Nanobody variants against the acyl carrier protein of Pedobacter steynii

The surface that the binder covers is a largely helical, acidic face of the acyl carrier protein from Pedobacter steynii, where exposed leucines lie among glutamates and aspartates. Proteins of this family carry growing acyl chains during fatty acid synthesis. The binder is a nanobody, a single antibody domain that reaches its target mainly through three loops, CDR1 to CDR3. Both chains are numbered sequentially from their first residue. Structures and effects on binding alike are computed from models, and no experiment has yet tested them.

Target sequence: MKKLTETDLMVLDSILEACPTEKVERYLAPGASLADDLGLSRHEINLIGFTVEQELQYRGFPALTDEQILSWEKVQDIIDAVVGITAANSK

Starting nanobody sequence: QVQLQESGGGLVQPGGSLRLSCAASGSISTIKSTGWYRQPPGKQREWVATIFRGNLTLYADSVKGRFAISRDNAKNTVYLQMNDLKPEDTAVYYCNARLRPGESWGQGTQVTVSS

This is the structural model for those sequences.
Amino acid sequence: MKKLTETDLMVLDSILEACPTEKVERYLAPGASLADDLGLSRHEINLIGFTVEQELQYRGFPALTDEQILSWEKVQDIIDAVVGITAANSK
Amino acid sequence: QVQLQESGGGLVQPGGSLRLSCAASGSISTIKSTGWYRQPPGKQREWVATIFRGNLTLYADSVKGRFAISRDNAKNTVYLQMNDLKPEDTAVYYCNARLRPGESWGQGTQVTVSS
Repeated sequence: MKKLTETDLMVLDSILEACPTEKVERYLAPGASLADDLGLSRHEINLIGFTVEQELQYRGFPALTDEQILSWEKVQDIIDAVVGITAANSK
Repeated sequence: QVQLQESGGGLVQPGGSLRLSCAASGSISTIKSTGWYRQPPGKQREWVATIFRGNLTLYADSVKGRFAISRDNAKNTVYLQMNDLKPEDTAVYYCNARLRPGESWGQGTQVTVSS
């Protein structure tokens, strides 16, 4: 059940931290395409994955998998991955 | 380390307005985003609004169109302008800063909307 958007907030913060470009700052939204809307390269998406991974580790959660990061096309995909990790491992 | 101090809470009639302030001090360069949360009487704390780097703002559905979050970087202060207040907006309002790493919370300021 989705009561708050804490995962949304964490993911958006992580994207902005990793890639504070003009397109990201202007068009960042859960429905945005990483490549088409935000103009992000594979390298930049991998950097986002690393940044999200560091936040997850700080909070005591498992790391993302390479398969998850490679599958991301939209911001919502990142949010869904984090939701899956935090829900499965919540304590 | 970041310290947050809320102010601007109080008693107001329905339909009224208040502006909350969240002044930050300390290691303010570590702040990634600043937001407001509220805890209504007898309920869990809930997210209200956040302002991100680059001035992206997001709002909970219950406050969209009535509340506006803003930032004055010269004063290291984030504001929550609350308009058209309703009894269900009654809560202790908390400021939260997401940091690199971690987070910081203020002590809270009471907002009471009562006729």

In the modelled starting complex, the binder's Lys32 and Ser33 (CDR1) meet the target's acidic residues: Lys32 pairs with Glu17 and Glu55, and Ser33 hydrogen-bonds to Asp13. The binder's Phe52 (CDR2) covers the target's Leu12, Asp13 and Leu16, Leu56 (CDR2) reaches Leu28, and framework Trp47 lies on Leu4 and Leu9. In CDR3, the binder's Arg98 and Arg100 form salt bridges with the target's Asp13 and Glu17, while Pro101 rests on Tyr58. Each variant below is compared with the current lead, which at first is this starting design.

1. The first variant, R98M, replaces a charged CDR3 side chain with an uncharged, flexible one. It is predicted to diminish binding sharply. In the current lead, the binder's Arg98 touches the target's Met10 and pairs with Asp13, though it also sits near the like-charged Arg59. With Met98 the model no longer settles on a reliable placement. Loss of the charge pair with Asp13 may contribute in this setting, but without a dependable pose the cause stays open. Arg98 is kept.

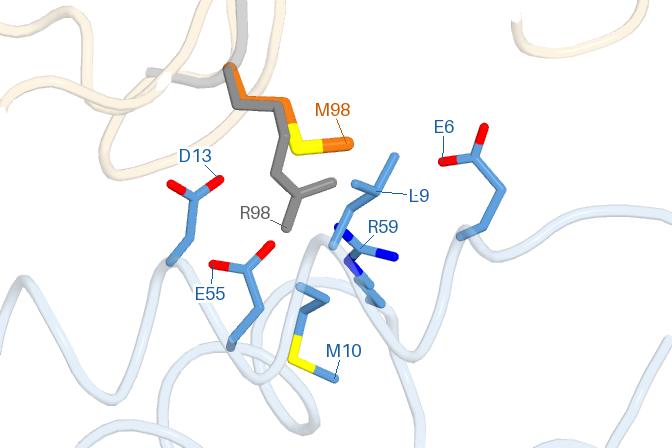
Close-up of R98M laid onto the earlier design's pose, with the old side chain in gray, the new one in orange and the target's Glu6, Leu9, Met10, Asp13, Glu55 and Arg59 in blue. These views use one predicted model apiece and draw its polar contacts as dashes; the description keeps to bonds found in a majority of the models.

2. In CDR2, the variant L58I exchanges one aliphatic side chain for another of the same size but different branching. Binding is predicted to diminish. The binder's Leu58 makes only marginal contact with the target's Leu9 and Leu12, and the model with Ile58 gives no trustworthy pose. So small a contact does not explain the loss. Leu58 stays.

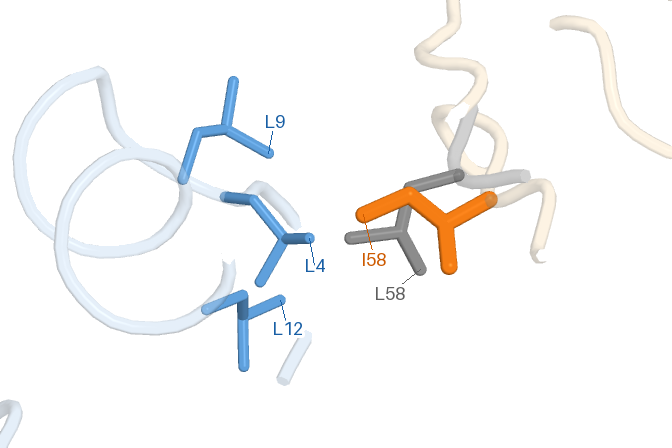
Close-up of L58I, with the target's Leu4, Leu9 and Leu12 drawn.

3. The variant K32Y puts an aromatic ring in CDR1 where a lysine stands. The edit is predicted to diminish binding by a wide margin. The binder's Lys32 forms salt bridges with the target's Glu17 and Glu55, and tyrosine, being neutral, can form neither. The modelled complex loses its definite arrangement. A likely reason is that this acidic patch needs a positive charge opposite it. The current lead is unchanged.

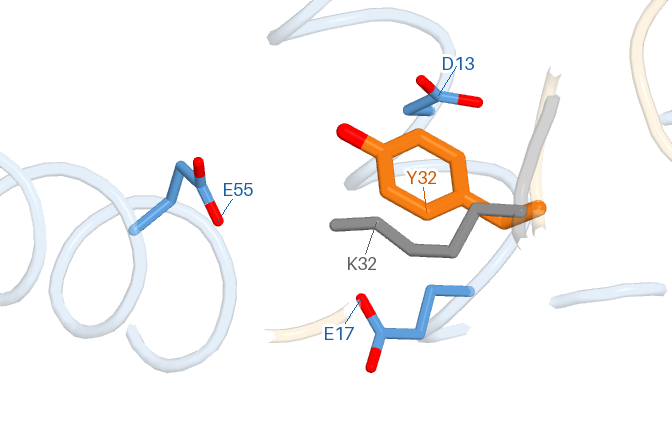
Close-up of K32Y laid onto the earlier design's pose, with the target's Asp13, Glu17 and Glu55 drawn.

4. With P101G, a rigid proline in CDR3 gives way to glycine, which has no side chain. This variant is predicted to boost binding. The binder's Pro101 lies against the target's Tyr58; Gly101 instead offers a backbone hydrogen bond to Glu55, and the neighbouring Arg100 takes over Tyr58, both touching it and hydrogen-bonding to it. There are costs: the binder's Tyr37 and Trp47 give up packing on the target's Glu6 and Leu9, and Glu103 now lies near the like-charged Glu6. Glycine's small size and flexibility probably let the loop come closer. P101G is carried forward as the current lead.

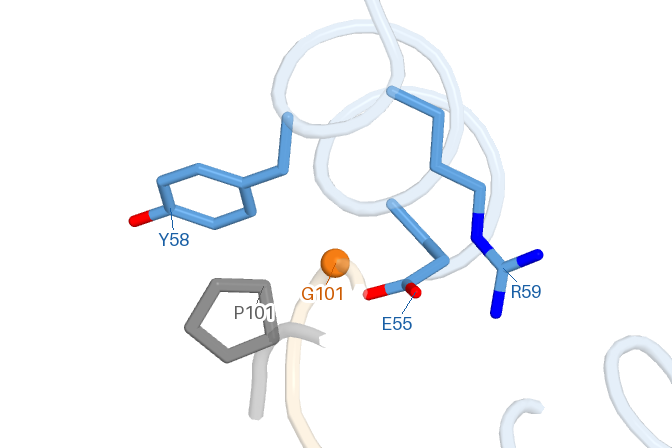
Close-up of P101G, with the old binder laid onto the new pose and the target's Glu55, Tyr58 and Arg59 drawn.

5. The variant S33T adds a single methyl group to a CDR1 side chain while keeping its hydroxyl. Binding is predicted to diminish severely. In the current lead, the binder's Ser33 hydrogen-bonds to the target's Asp13. Threonine could in principle do the same, yet the model finds no dependable placement for it. Perhaps the extra bulk does not fit here, though the contacts cannot confirm this. Ser33 remains.

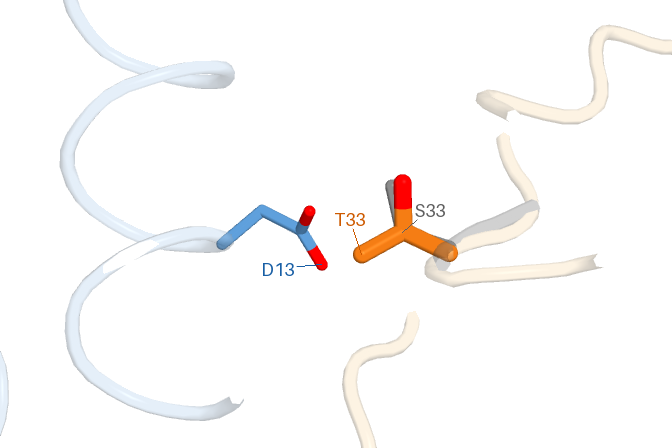
Close-up of S33T, with the target's Asp13 drawn.

6. G101F places a large aromatic side chain at the CDR3 position now held by glycine. A steep drop follows: the variant is predicted to diminish binding strongly. The binder's Gly101 uses its backbone to hydrogen-bond to the target's Glu55, and with Phe101 the model commits to no clear pose. The likeliest reason is size, since a bulky ring may keep the loop from lying close to the target. The current lead keeps its glycine.

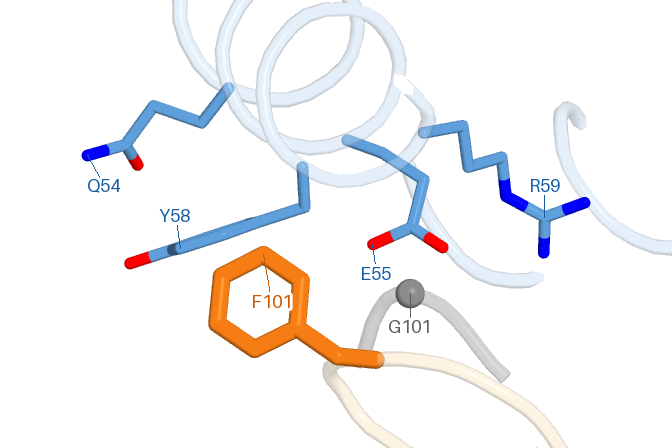
Close-up of G101F laid onto the earlier design's pose, with the target's Gln54, Glu55, Tyr58 and Arg59 drawn.

7. The variant E103S swaps an acidic CDR3 side chain for a small, neutral, polar one. It is predicted to boost binding. The binder's Glu103 sits close to the target's Glu6, negative against negative, whereas Ser103 makes no lasting contact of its own. Elsewhere, the binder's Thr50 gains packing on the target's Leu9. Relief of the repulsion is the probable source of the gain. E103S joins P101G in the current lead.

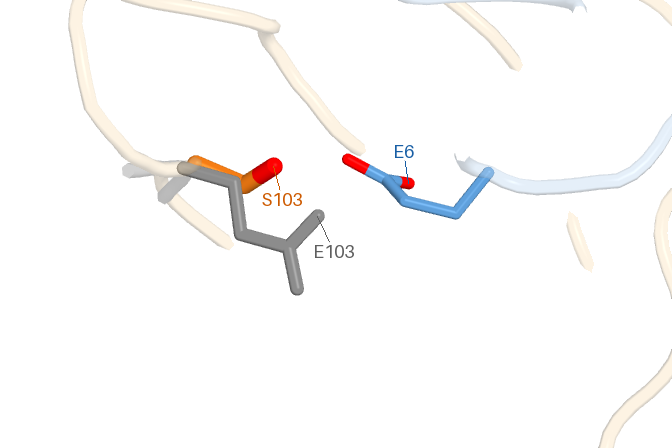
Close-up of E103S, with the target's Glu6 drawn.

8. In G102W, the largest natural side chain replaces a CDR3 glycine. Binding is predicted to diminish. The binder's Gly102 lies at the margin of the target's Glu55 and Arg59; Trp102 merely grazes Glu55, so its added surface finds little to rest on. The binder's Arg100 does gain a salt bridge with Glu55, but that evidently does not compensate. Bulk without a matching pocket is a plausible reason. Gly102 is retained.

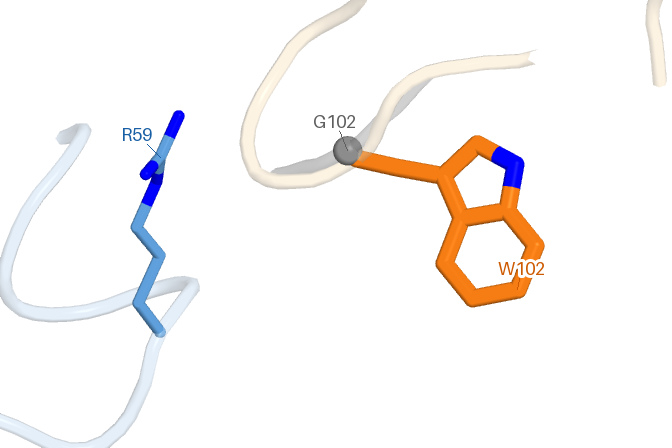
Close-up of G102W, with the target's Arg59 drawn.

9. G101F is modelled again, now in a lead that also contains E103S. It is once more predicted to diminish binding by a large amount. This time there is a pose to inspect: the binder's Phe101 lies on the target's Tyr58, displacing the packing that Arg100 had there, and the backbone hydrogen bond to Glu55 is gone. One aromatic contact seems a poor exchange for a close-fitting loop. Gly101 stays in the current lead.

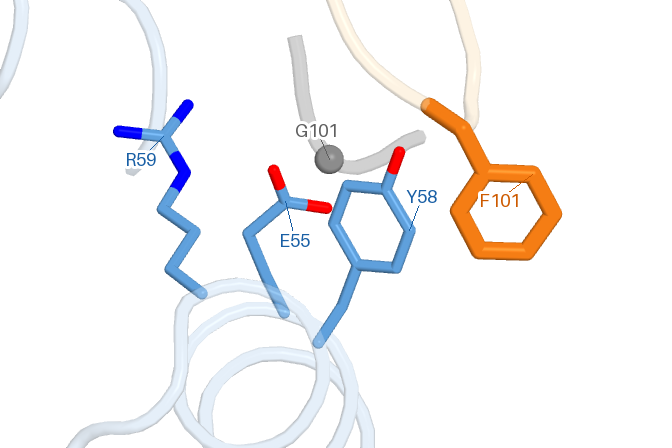
Close-up of G101F in the lead that contains E103S, with the target's Glu55, Tyr58 and Arg59 drawn.

10. K32R trades one positively charged CDR1 side chain for another. The variant is predicted to leave binding about as it is. Like Lys32, the binder's Arg32 packs on the target's Asp13 and forms salt bridges with Glu17 and Glu55, and it adds a hydrogen bond to Ser14. Since the charge is preserved, an even result is reasonable, and the additional hydrogen bond brings no visible benefit. Lys32 is kept.

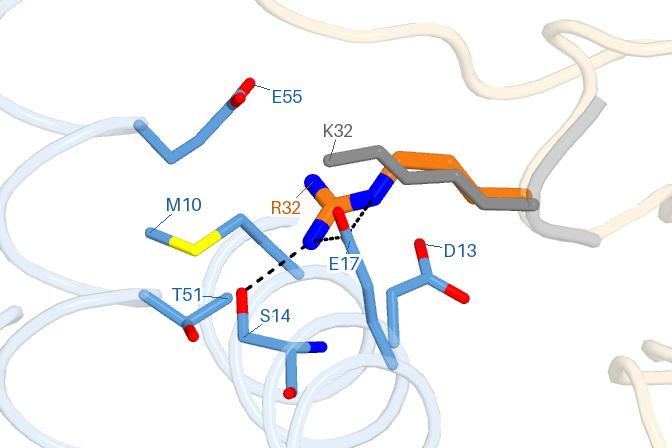
Close-up of K32R, with the target's Met10, Asp13, Ser14, Glu17, Thr51 and Glu55 drawn.

11. The variant L58P puts a rigid proline into CDR2. Predicted binding hardly moves. In the current lead, the binder's Leu58 packs on the target's Leu4, and Pro58 does likewise, so the one contact at this position survives. That may be all the interface asks here, although it sheds no light on the loss seen with Ile58 in the starting design. Leu58 remains.

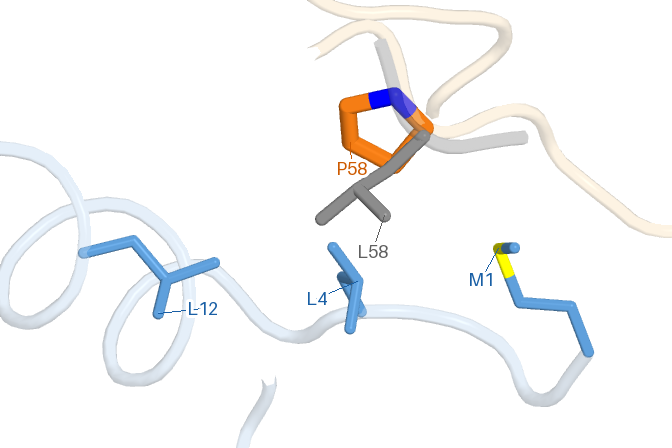
Close-up of L58P, with the target's Met1, Leu4 and Leu12 drawn.

12. R98L replaces the CDR3 arginine with a branched hydrophobic residue. No clear change in binding is predicted. The binder's Arg98 has salt bridges with the target's Glu6 and Asp13 and packs on Leu9 and Met10, but stands near the like-charged Arg59. Leu98 keeps to Met10 and Asp13. Around it, the binder's Lys32 shifts its pairing from Glu55 to Asp13, Ser33 loses its hydrogen bond to Asp13, Phe52 leaves Leu9, Trp47 gains Leu9, and the backbone of Leu99 hydrogen-bonds to Arg59. Gains and losses appear to balance. Arg98 is retained.

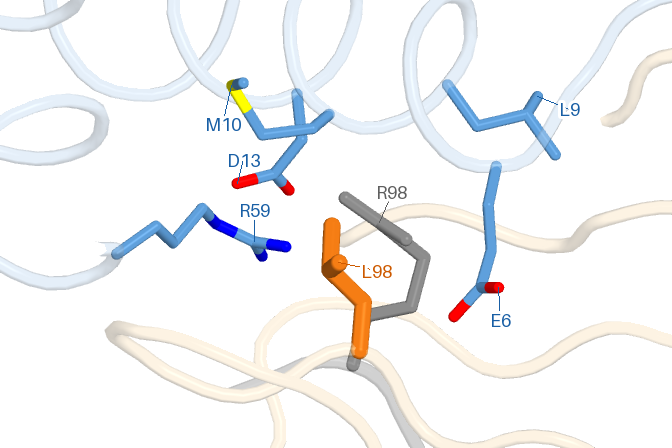
Close-up of R98L, with the target's Glu6, Leu9, Met10, Asp13 and Arg59 drawn.

13. The variant T50V exchanges a CDR2 hydroxyl for a methyl group, with almost no change in size. It is predicted to diminish binding. The binder's Val50 still packs on the target's Leu9, as Thr50 does, but nearby Phe52 loses its own contact with that leucine. This loss may account for part of the drop; the contacts show no more. Thr50 stays.

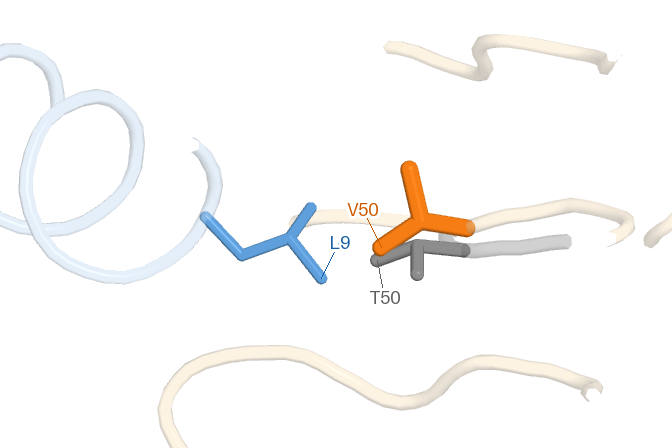
Close-up of T50V, with the target's Leu9 drawn.

14. F52Y adds one hydroxyl group to the CDR2 phenylalanine. Binding is predicted to diminish greatly. The binder's Phe52 packs on the target's Leu9, Leu12, Asp13 and Leu16, a mostly greasy setting. With Tyr52 the modelled complex has no settled form. A polar group probably sits poorly among these leucines, even though the aromatic ring is preserved. The current lead keeps Phe52.

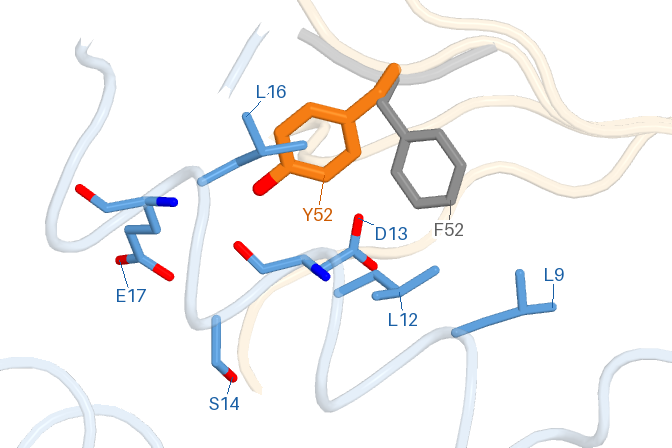
Close-up of F52Y laid onto the earlier design's pose, with the target's Leu9, Leu12, Asp13, Ser14, Leu16 and Glu17 drawn.

15. G101N tries a mid-sized polar side chain in CDR3. The variant is predicted to diminish binding heavily. The binder's Gly101 supplies a backbone hydrogen bond to the target's Glu55, and the model with Asn101 yields no pose worth reading. As with phenylalanine, the probable trouble is having a side chain at all where the loop runs close to the target. Gly101 is kept.

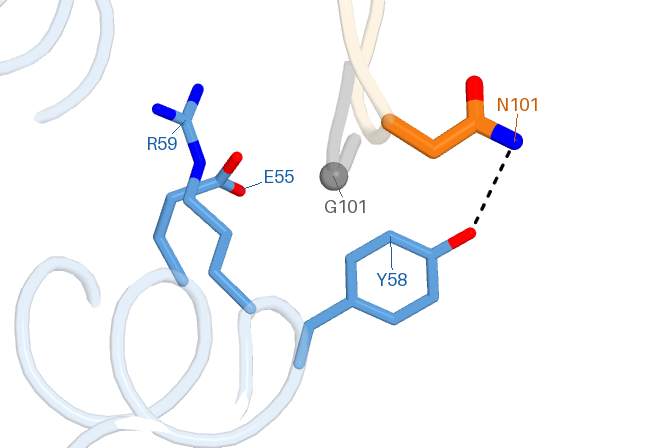
Close-up of G101N, with the target's Glu55, Tyr58 and Arg59 drawn.

16. R98M is modelled again, in a lead that now carries P101G and E103S. Here it is predicted to boost binding. The binder's Met98 gives up Arg98's salt bridges with the target's Glu6 and Asp13 and its closeness to Arg59, but packs on Glu6, Leu9, Met10 and Asp13. Framework residues join in: Glu46 pairs with Lys3, and Trp47 packs on Met1 and Leu9. Phe52 loses Leu9, and Leu58 loses Leu4. A flexible hydrophobic side chain plausibly suits the target's Leu9 and Met10. The same edit fails in the starting design, so its value seems to depend on the surrounding loop; whether P101G, E103S or both matter is not isolated. R98M enters the current lead.

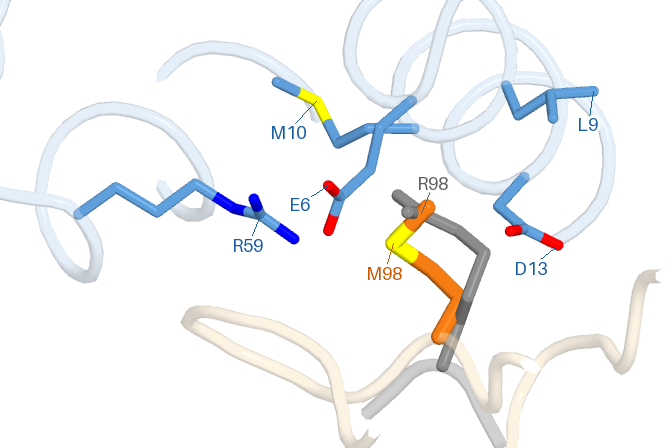
Close-up of R98M in the lead that contains P101G and E103S, with the target's Glu6, Leu9, Met10, Asp13 and Arg59 drawn.

17. G102W returns against the lead that contains Met98. It is predicted to diminish binding, and by a large margin. The backbone of the binder's Gly102 now hydrogen-bonds to the target's Arg59; Trp102 loses this and only skims Glu55 and Arg59. The backbone hydrogen bond from Leu99 to Arg59 disappears as well, as does Met98's packing on Asp13. Excess bulk again seems the simplest reason. Gly102 remains.

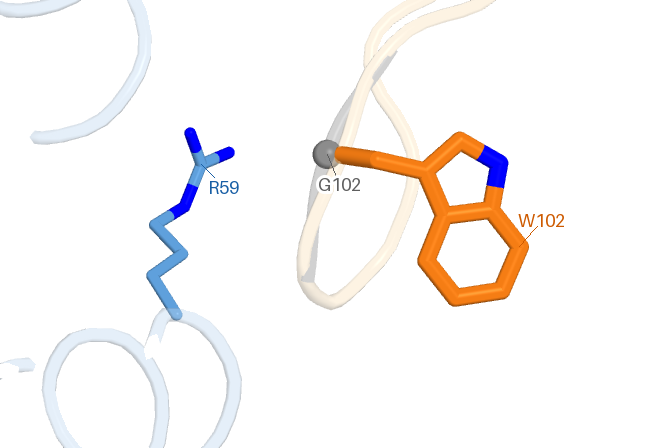
Close-up of G102W in the lead that contains Met98, with the target's Arg59 drawn.

18. The variant Y59E turns an aromatic residue at the end of CDR2 into an acidic one. Binding is predicted to stay about level. The binder's Tyr59 scarcely meets the target's Met1, and Glu59 has no lasting contact at all. A position this far out probably has little influence, whatever its charge. Tyr59 is retained.

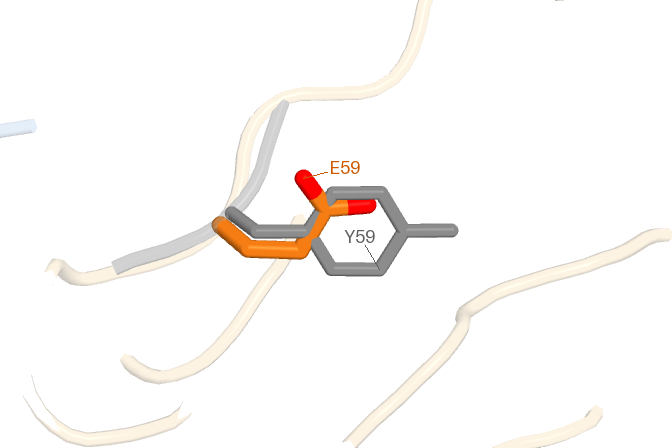
Close-up of Y59E, where no target residue is close enough to be drawn.

19. R100S shortens a charged CDR3 side chain to a small polar one. The prediction is for essentially equal binding. The binder's Arg100 forms a salt bridge with the target's Glu17 and packs on Tyr58; Ser100 keeps only Tyr58, and Trp47 loses Met1. The salt bridge may therefore add little, perhaps because Lys32 already pairs with Glu17. Arg100 stays.

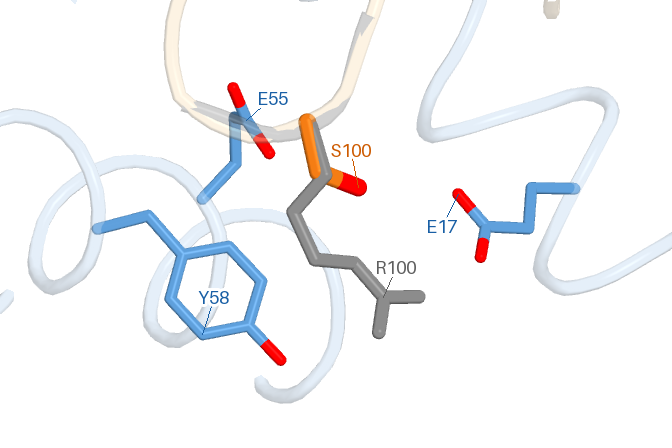
Close-up of R100S, with the target's Glu17, Glu55 and Tyr58 drawn.

The overall best design carries three edits, P101G, E103S and R98M, and is predicted to bind far better than the starting nanobody.

Final nanobody sequence: QVQLQESGGGLVQPGGSLRLSCAASGSISTIKSTGWYRQPPGKQREWVATIFRGNLTLYADSVKGRFAISRDNAKNTVYLQMNDLKPEDTAVYYCNAMLRGGSSWGQGTQVTVSS

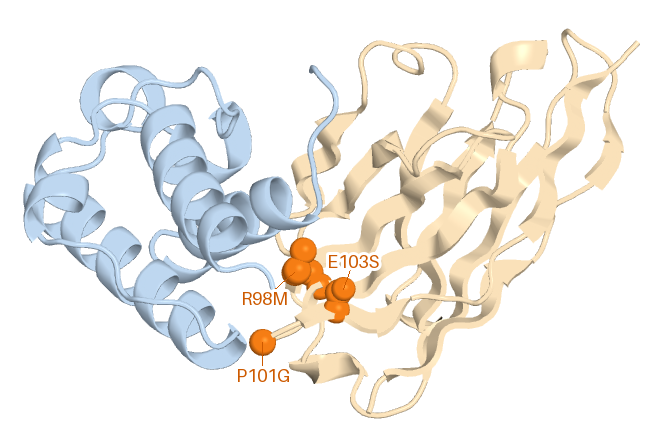
The whole final complex, with the target in pale blue, the binder in pale orange and the side chains that differ from the start as orange spheres.

What this target wants from a binder

The predictions favor a binder that answers the target's acidic patch with positive charge, covers its leucines with hydrophobic side chains, and lets a slim CDR3 loop lie close. At position 32, lysine and arginine serve equally against Glu17 and Glu55, while neutral tyrosine does not. Beside it, Ser33 hydrogen-bonds to Asp13, and even threonine is disfavored. Phenylalanine is preferred at position 52, over Leu12, Asp13 and Leu16, and adding a hydroxyl is costly. Thr50 is favored over valine against Leu9, for reasons the contacts leave partly open.

In CDR3, positions 101 and 102 call for glycine. In the final model their backbones hydrogen-bond to Glu55 and Arg59, and every larger residue tried at either place is predicted to weaken binding. Position 103 should avoid negative charge near Glu6; serine suits it, and in the final model hydrogen-bonds to that glutamate. Position 98 favors methionine over Leu9 and Met10, but only in the improved loop, so that preference should not be carried to another design without testing it there.

Other positions are more forgiving or less clear. Serine at 100 and glutamate at 59 change little, and position 58 accepts proline in a later lead, though isoleucine is disfavored in the starting design. The broader advice is to avoid bulk where the loop runs close, acidic groups facing Glu6, and polar groups placed among the leucines, and to retry an edit when its surroundings change.